Target, the galactose-specific IIA component of a Streptococcus PTS system (possibly one domain of it): MFPNILFTEARTQPELFDLVASHLEKVGYVTQEYHQALVEREVVFPTGLKVDLKDGSDILYAAIPHTETKYCLVDQVVYVRNSQALTFKHMINPEEDCLVTDFFFIINSQNEGQTTILSNLITFFITKGNLSYLASLKDDKQAISNYLIEKGVFQHD

Starting design, a 67-residue minibinder: QESEKEKRVRELREKVEEIIDEISKKSGGKSRERILEYLESILKDEKFDDADEEALKIAIKILLLNQ

Backbone model:
């Protein structure tokens, strides 16, 4: 069972958030208020990332949707891969679009935990080859889980 | 007299300011205030002026990724 890995076929950001929030509520990770909080926060603080290592590597995109801690019941990162790219706004330059297929939902119930999660995620994104290797694992949830644990993105048991 | 820890924090703050300036110039005017508001939100409301060494290091990573 891999509650922290989800493959979706959403056509829009609202559809993605509906599917993922429903899953997160079902597995007991978030409160029922989480979905609305997620939607509202993304409007104010977009989470799209452009990963350009400026070393000849392909430019890749990711997003890190998250909410305030009061909507979270556990401390987990949930990896979602969507079948098609979805437009997210860039976190620093909201006029810029990010075409994202790989989403890392941060579920964090502790005030002091998000800094560590964020550091591990950013380090993962800026390390050459990590995002492309993750994509190469296709739908092998066990391999994806093992890899993300190894890279510090998922917590150990 | 400035301790070694205080020197490291000051140098990290200076680096953050340098990168924010670079982003603002390149983006045609993204405000410093918008960038700081985002950093404070993602670092769980820790004010930049009060940010400790670890928060500043993460801020630099985020800013460089978005440069």
């Amino acid at each position: 069972m891999f509650p922290n890995i989800l493959f979706t076929e959403a056509r829009t950001q609202p559809e993605l958030f509906d599917l993922v929030a429903s899953h997160l509520e079902k597995v007991g990770y978030v409160t029922q208020e989480y979905h609305q909080a997620l939607v509202e926060r993304e409007v104010v603080f977009p989470t799209g990332l452009k990963v350009d290592l400026k070393d000849g590597s392909d430019i890749l995109y990711a997003a890190i949707p998250h909410t305030e801690t009061k909507y979270c019941l556990v401390d987990q990162v949930v990896y979602v891969r969507n079948s098609q790219a979805l437009t997210f706004k860039h976190m620093i330059n909201p006029e810029e679009d990010c075409l994202v297929t790989d989403f890392f939902f941060i579920i964090n119930s502790q005030n002091e935990g998000q800094t560590t999660i964020l550091s591990n995620l950013i380090t993962f994104f800026i390390t050459k080859g990590n995002l492309s290797y993750l994509a190469s694992l296709k739908d092998d949830k066990q391999a994806i889980s093992n890899y993300l644990i190894e890279k510090g993105v998922f917590q150990h048991d | 007299q400035e301790s070694e820890k205080e020197k490291r924090v000051r140098e990290l703050r200076e680096k953050v300011e340098e990168i924010i300036d670079e982003i603002s110039k390149k983006s045609g005017g993204k405000s410093r205030e918008r960038i700081l508001e985002y950093l404070e939100s993602i670092l769980k409301d820790e004010k930049f002026d009060d940010a400790d060494e670890e928060a500043l290091k993460i801020a630099i990573k985020i800013l460089l990724l978005n440069q």

The site combined nonpolar side chains with a polar rim. The binder's second helix lay against the target's Phe45, Met91 and Ile92, its third helix ran along the target's helical Thr115, Leu118, Ser119 and Ile122, and the loop between them reached the target's Asn111 and Gln114. All structures and binding effects described here were computed, and none was measured in a laboratory. Each variant carried three replacements in the binder and was compared with the incumbent, the best design up to that point.

The first variant combined p.Arg34Lys, p.Ile42Leu and p.Asn66Ala. In the second helix, Arg34 had hydrogen-bonded to the backbone of target Val44, and Ile42 had packed against target His66 and Leu118. Asn66, in the third helix, had hydrogen-bonded to target His90 and touched target Met91 and Ile92. The variant was a far poorer predicted binder, with no reliable placement on the target. Even conservative replacements alter reach or branching, but the loss could not be traced to any one.

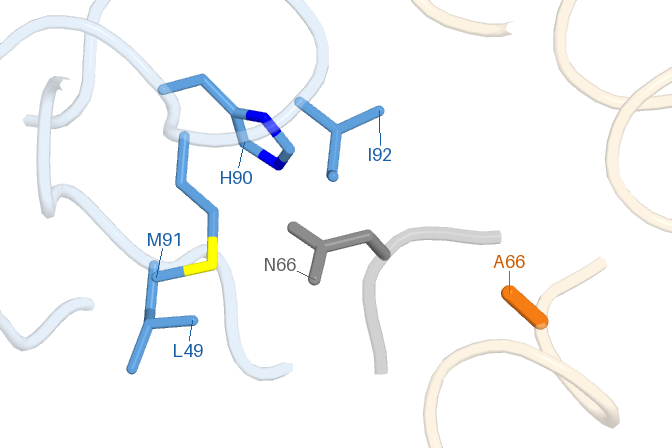
p.Asn66Ala overlaid on the incumbent's pose near target His90, Met91 and Ile92, with the old side chain gray, the new one orange and target residues blue. In every panel, a dashed line is a polar contact in that particular model; the text counts only contacts that most of the models share.

Next came p.Lys26Gln, p.Lys30Gly and p.Arg34Met. Lys26, in the first helix, had sat near the like charge of target Lys54, the loop residue Lys30 had grazed target Asn93, and Arg34 had bonded to the target backbone. This was a much poorer predicted binder, and its position was uncertain. Removing three positive charges may have cost more than any relief of repulsion returned.

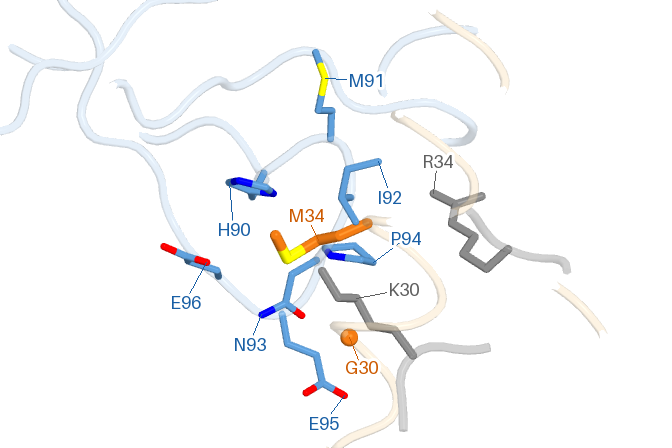
p.Arg34Met and p.Lys30Gly overlaid on the incumbent's pose near target Ile92, Asn93 and Glu95.

The replacements p.Glu37Trp, p.Lys44His and p.Leu65Trp followed. Glu37 had rested on target Phe45, the loop residue Lys44 had hydrogen-bonded to the backbone of target Gln110 and Asn111, and Leu65 had packed against target Val51, Ile122 and Ile126. A far poorer predicted binder resulted, without a dependable pose. The tryptophans may have been too bulky, and histidine lacks lysine's reach.

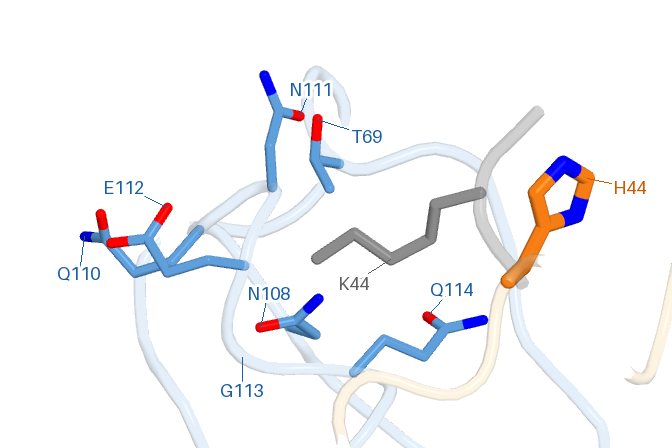
p.Lys44His overlaid on the incumbent's pose near target Gln110, Asn111 and Gln114.

Within the second helix, p.Glu37Arg, p.Tyr38Val and p.Ile42Arg were combined. Glu37 had touched target Phe45, Tyr38 had covered target Phe45, Met91 and Ile92, and Ile42 had met target Leu118. The variant was a far poorer predicted binder and could not be placed with confidence. Shrinking the tyrosine while bringing a charge toward the target's leucine plausibly spoiled the nonpolar face.

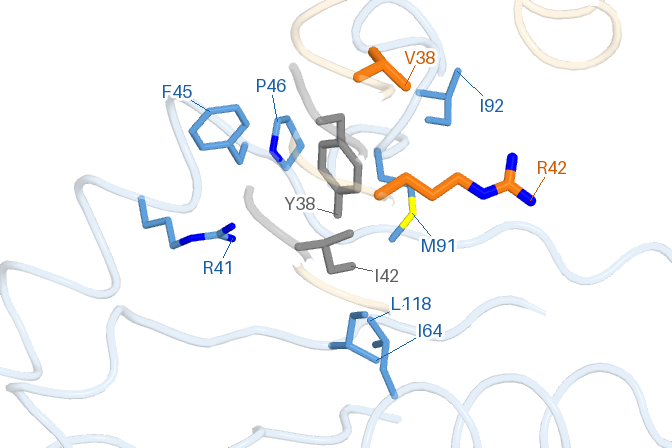
p.Ile42Arg and p.Tyr38Val overlaid on the incumbent's pose near target Phe45, Met91 and Leu118.

Another variant carried p.Ile42Val, p.Ile62Trp and p.Asn66Arg. The isoleucines had packed against target Leu118 and Ile122, respectively, and Asn66 against target His90 to Ile92. It proved a much poorer predicted binder, with no trustworthy pose. Two enlarged side chains on the third helix may have crowded the site.

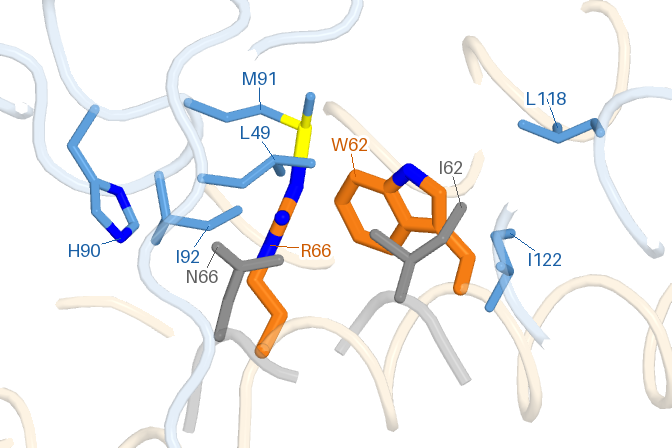
p.Asn66Arg and p.Ile62Trp with target His90, Ile92 and Ile122.

With p.Ile42Thr, p.Ile58Gln and p.Asn66Phe, the affected contacts were those of Ile42 with target Leu118, Ile58 with target Thr115, Leu118 and Ser119, and Asn66 with target His90. This was a poorer predicted binder whose placement remained unresolved. Polar groups around the target's Leu118 would shed water with little compensation, which may have contributed.

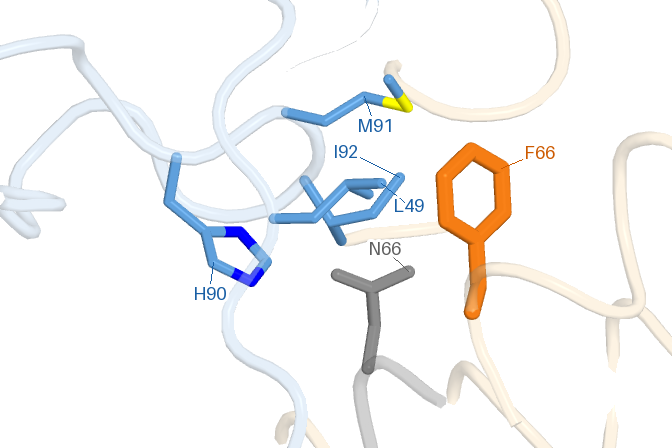
p.Asn66Phe with target His90, Met91 and Ile92.

The next combination was p.Lys44Leu, p.Ile58Val and p.Gln67Ala. Besides its hydrogen bonds, Lys44 had packed against target Asn111 and Gln114. Ile58 had lain on the target helix around Leu118, and the backbone of the terminal Gln67 had bonded to target Lys54. The variant was a better predicted binder and became the incumbent, carrying all three replacements forward. Leu44 kept the packing without the hydrogen bonds, Val58 kept the isoleucine's partners, and Ala67 made no lasting contact. Binder Leu65 also loosened from target Val51 and Ile122. These contacts did not explain the gain, although leucine would be cheaper than lysine to withdraw from water.

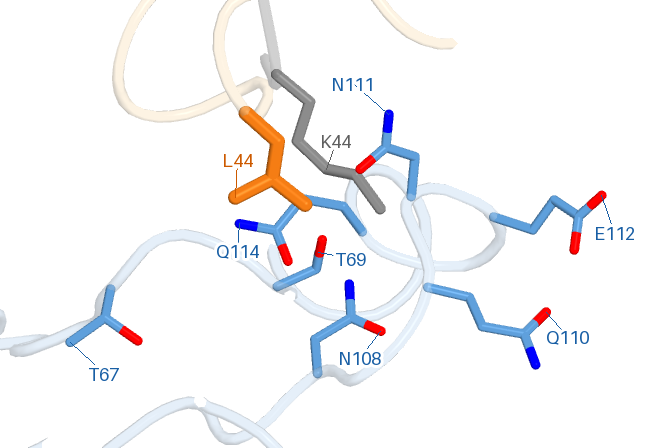
p.Lys44Leu with target Gln110, Asn111 and Gln114.

On this background came p.Ser27His, p.Lys30Leu and p.Tyr38Arg. Ser27, in the first helix, had lacked a steady partner, Lys30 had lain against target Asn93, and Tyr38 had spanned target Phe45, Pro46, Met91 and Ile92. The outcome was a far poorer predicted binder with no settled pose. A charged arginine was probably ill suited to the tyrosine's hydrophobic surroundings.

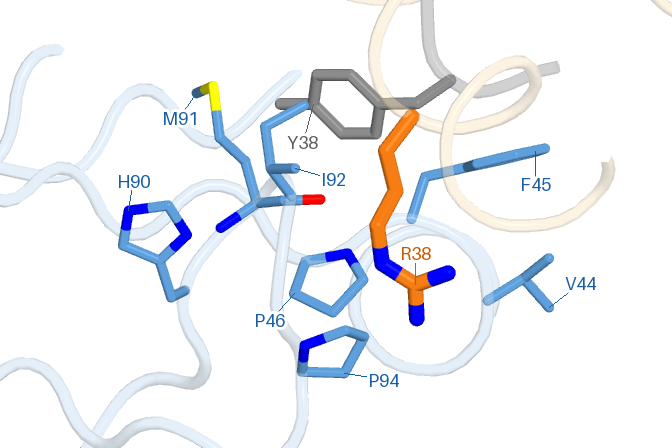
p.Tyr38Arg overlaid on the incumbent's pose near target Phe45, Met91 and Ile92.

A further variant joined p.Glu37Phe, p.Ser41Pro and p.Leu65Met. Glu37 and Ser41 had both touched target Phe45, and the Ser41 backbone had bonded to target Arg41. Leu65 had only brushed the target around Leu49 and Ile126. This was a poorer predicted binder. Phe37 and Pro41 retained the old contacts, Met65 packed against target Leu49, Ile122 and Ile126, and binder Arg34 gained a salt bridge to target Glu95. However, binder Tyr38 lost target Phe45 and Met91, and binder Leu44 lost target Asn111. Proline, which cannot donate a backbone hydrogen bond, may have distorted the second helix.

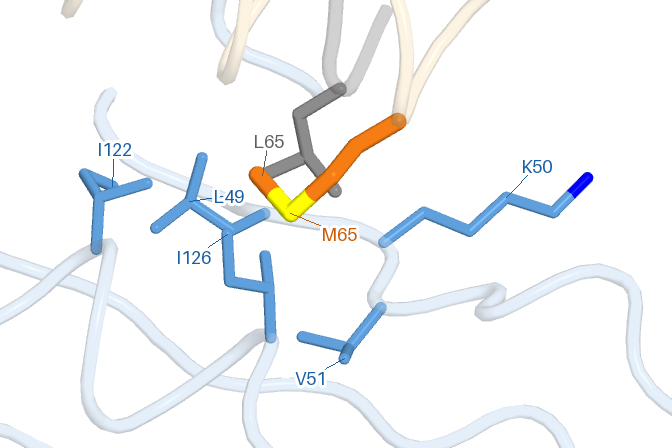
p.Leu65Met with target Leu49, Ile122 and Ile126.

Then p.Ile42Met, p.Lys61Arg and p.Asn66Gln were introduced. Ile42 had packed on target Leu118, Lys61 in the third helix had hydrogen-bonded to target Ser119 and Thr123, and Asn66 had bonded to target His90. The variant was a much poorer predicted binder, lacking a credible placement. Each replacement preserved chemical class but lengthened the side chain, so fit may have mattered more than class.

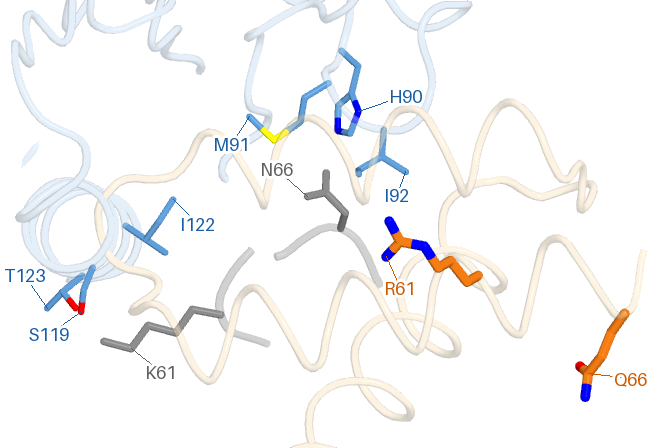
p.Asn66Gln and p.Lys61Arg overlaid on the incumbent's pose near target His90, Ser119 and Thr123.

The set p.Lys30His, p.Ile35Arg and p.Lys61Gln altered Lys30 beside target Asn93, Ile35 at the edge of target Ile92, and Lys61 at target Ser119, Ile122 and Thr123. It gave a poorer predicted binder. His30 touched target Pro94, and Arg35 hydrogen-bonded to target Asn93 and the Ile92 backbone. Gln61 kept only the packing on target Ile122, and binder Leu44 lost target Asn111. The new hydrogen bonds perhaps failed to repay the cost of bringing arginine to a nonpolar patch.

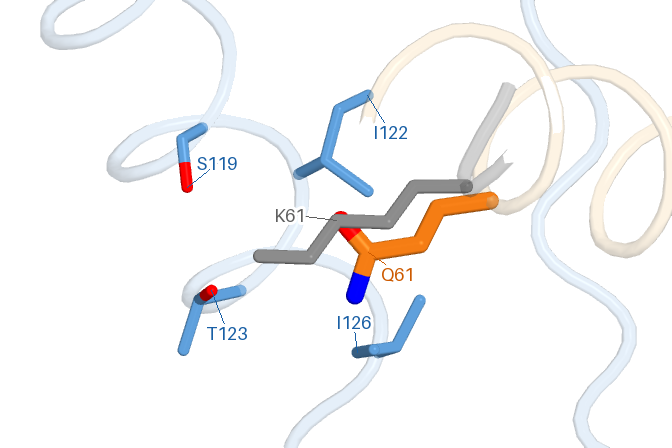
p.Lys61Gln with target Ser119, Ile122 and Thr123.

Next were p.Arg34Trp, p.Tyr38Leu and p.Leu44Phe. Arg34 had bonded to the backbone of target Val44, Tyr38 had covered the patch around target Phe45 and Ile92, and Leu44 had rested on target Asn111 and Gln114. The variant was a comparable predicted binder, and the incumbent stayed. Trp34 packed on target Phe45, Leu38 on target Phe45 and Met91, and Phe44 held no steady contact. Tyrosine was thus not indispensable at position 38, possibly because tryptophan shared the task of covering the patch.

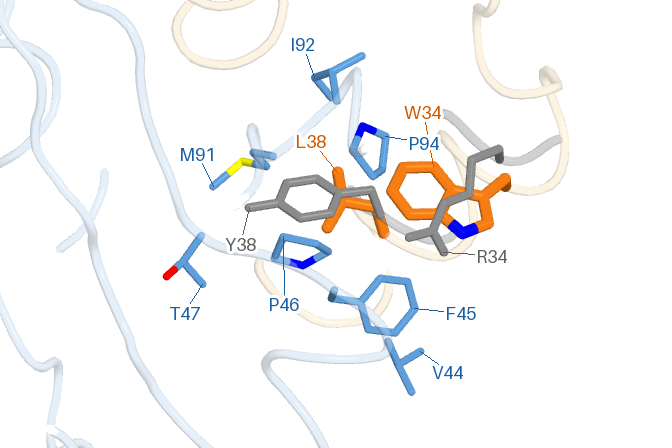
p.Tyr38Leu and p.Arg34Trp with target Val44, Phe45 and Met91.

In another variant, p.Glu37Ser, p.Glu54Leu and p.Leu65His replaced residues that had touched target Phe45, touched target Thr115 and skimmed target Val51 and Ile126, respectively. A far poorer predicted binder emerged, with no reliable pose. Histidine may have been too polar for its nonpolar neighbors on the target.

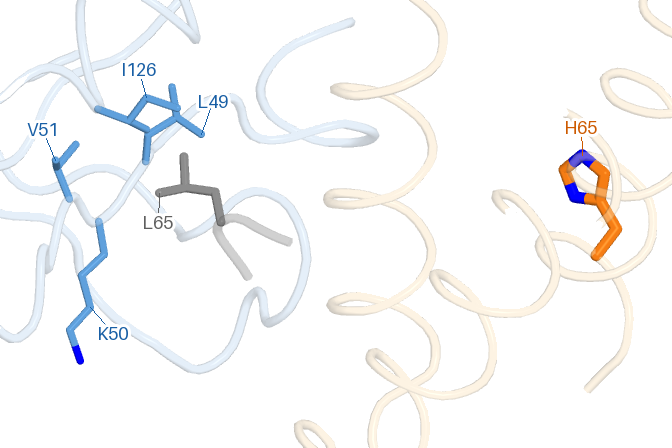
p.Leu65His overlaid on the incumbent's pose near target Leu49, Val51 and Ile126.

The replacements p.Ser41Leu, p.Leu44Gln and p.Glu54Tyr involved Ser41 against target Phe45, Leu44 against target Asn111 and Gln114, and Glu54 of the third helix against target Thr115. This was a much poorer predicted binder that could not be positioned with assurance. Serine lay close to the target, where leucine may have lacked room.

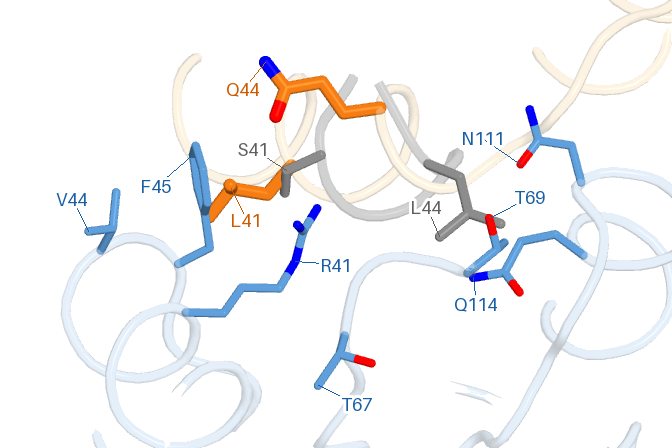
p.Leu44Gln and p.Ser41Leu overlaid on the incumbent's pose near target Arg41, Phe45 and Gln114.

The replacement p.Leu44Gln was also combined with p.Lys30Ile and p.Val58Gln. Leu44 had met target Asn111 and Gln114, Lys30 target Asn93, and Val58 target Thr115, Leu118 and Ser119. The variant was a far poorer predicted binder of uncertain placement. Glutamine at position 58 had now accompanied two losses, consistent with a preference for nonpolar packing there.

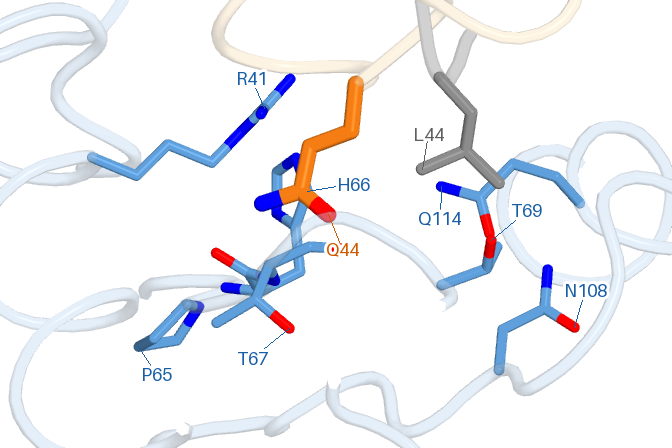
p.Leu44Gln overlaid on the incumbent's pose near target Thr67, Thr69 and Gln114.

Then came p.Tyr38Phe, p.Leu43Ser and p.Val58Ser. Tyr38 had packed around target Phe45, Leu43 in the second helix had lightly touched target Gln114, Thr115 and Leu118, and Val58 had lain on the same target helix. They produced a much poorer predicted binder without a convincing pose. Phenylalanine preserved the ring, so the serines, which removed nonpolar surface near target Leu118, were the likelier cause.

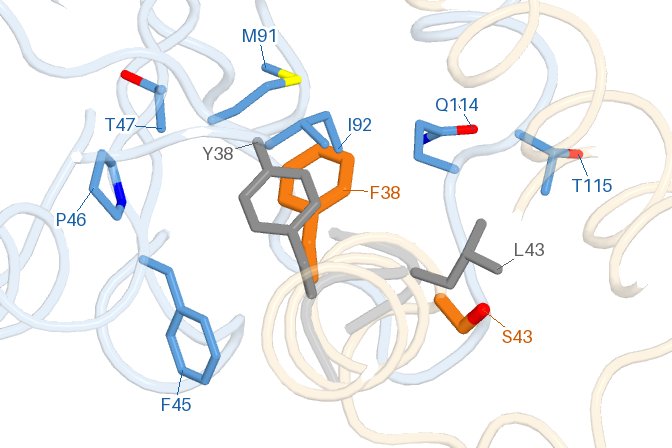
p.Tyr38Phe and p.Leu43Ser with target Phe45, Met91, Gln114 and Thr115.

The group p.Glu37Asp, p.Leu44Ile and p.Glu54Gln changed the residues lying on target Phe45, on target Asn111 and Gln114, and on target Thr115, respectively. This was a far poorer predicted binder, with no dependable placement. The earlier contacts offered little explanation for so large an effect from such modest changes.

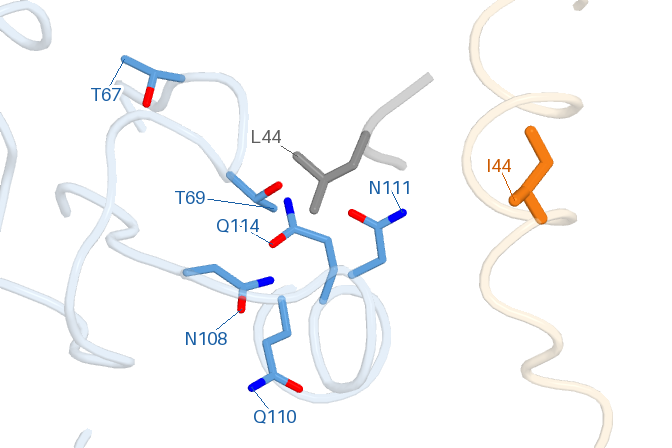
p.Leu44Ile overlaid on the incumbent's pose near target Asn111 and Gln114.

The next variant carried p.Glu17Leu, p.Leu43Phe and p.Asn66Ala. Glu17, in the first helix, had made no steady target contact, Leu43 had only grazed the target near Leu118, and Asn66 had hydrogen-bonded to target His90 and touched target Ile92. It was a far better predicted binder and became the incumbent with all three replacements. Leu17 stayed off the interface, Phe43 packed against target Leu118, and Ala66 packed against target Ile92 while its backbone bonded to target Asn93. Binder Ile23 also reached target Ile92, and binder Lys30 gained a hydrogen bond to that residue's backbone and a salt bridge to target Glu95. Meanwhile binder Lys61 lost its hydrogen bonds, and binder Tyr38 lost target Met91. The small alanine may have let the target loop settle closer while phenylalanine improved packing. Yet p.Asn66Ala had also appeared in the much poorer first variant, so it could not be credited alone.

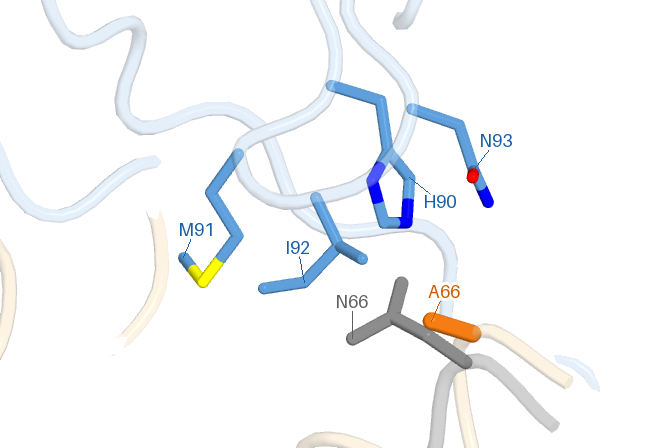
p.Asn66Ala with target His90, Ile92 and Asn93.

That design received p.Lys30Leu, p.Tyr38Arg and p.Glu54Lys. Lys30 had bonded to target Ile92, Asn93 and Glu95, Tyr38 had packed on target Phe45, Ile92 and Pro94, and Glu54 had scarcely reached target Thr115. The variant was a far poorer predicted binder, and no firm pose emerged. Leucine could not reproduce the lysine's polar bonds, and arginine again probably suited the hydrophobic patch badly.

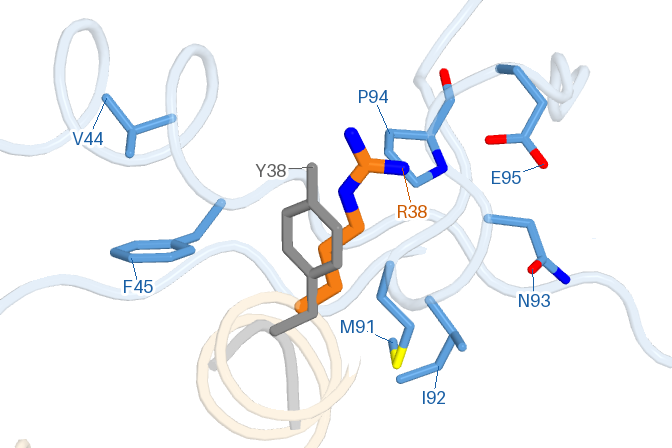
p.Tyr38Arg overlaid on the incumbent's pose near target Phe45, Ile92 and Pro94.

The best design overall therefore carried p.Glu17Leu, p.Leu43Phe, p.Lys44Leu, p.Ile58Val, p.Asn66Ala and p.Gln67Ala. It was a far better predicted binder than the starting design, and its interface was modelled with confidence.

Final design: QESEKEKRVRELREKVLEIIDEISKKSGGKSRERILEYLESIFLDEKFDDADEEALKVAIKILLLAA

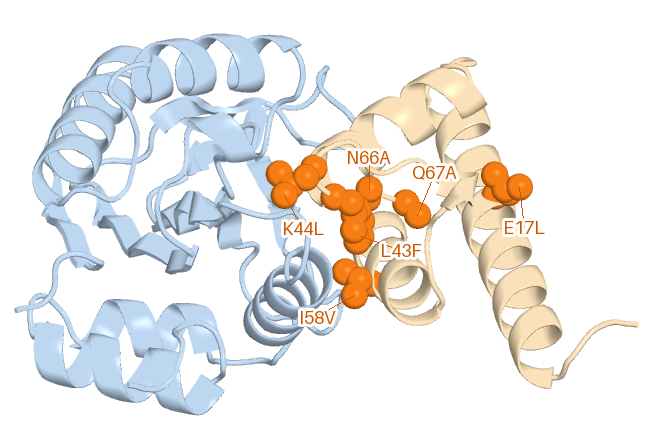
The final complex, with the target pale blue, the binder pale orange and the side chains that differ from the start shown as orange spheres.

For this target, the predictions favored nonpolar packing in two neighboring regions. The target's Ile92 was surrounded by binder Ile23, Tyr38, Leu39, Ile62, Leu63 and Ala66, with Tyr38 and the small Ser41 also covering target Phe45. The target's Leu118, Ile122 and Ile126 were covered between them by binder Ile42, Phe43, Val58, Lys61, Ile62 and Leu65. The preferred pattern was a sizable hydrophobic side chain at binder positions 38 and 43, isoleucine at 42, compact aliphatic residues at 58 and 62, leucine at 44 and 65, and a small residue at 66. At the rim, binder Lys30 paired with target Glu95, and binder Asp45 with target Arg41, although that aspartate also lay near the like charge of target Glu68.

The predictions disfavored variants with arginine at binder position 38 or 42, polar residues at 43 or 58, added bulk at 62 or 66, proline or leucine at 41, or the loss of Lys30. Because replacements always came in groups, these preferences remained inferences about individual positions.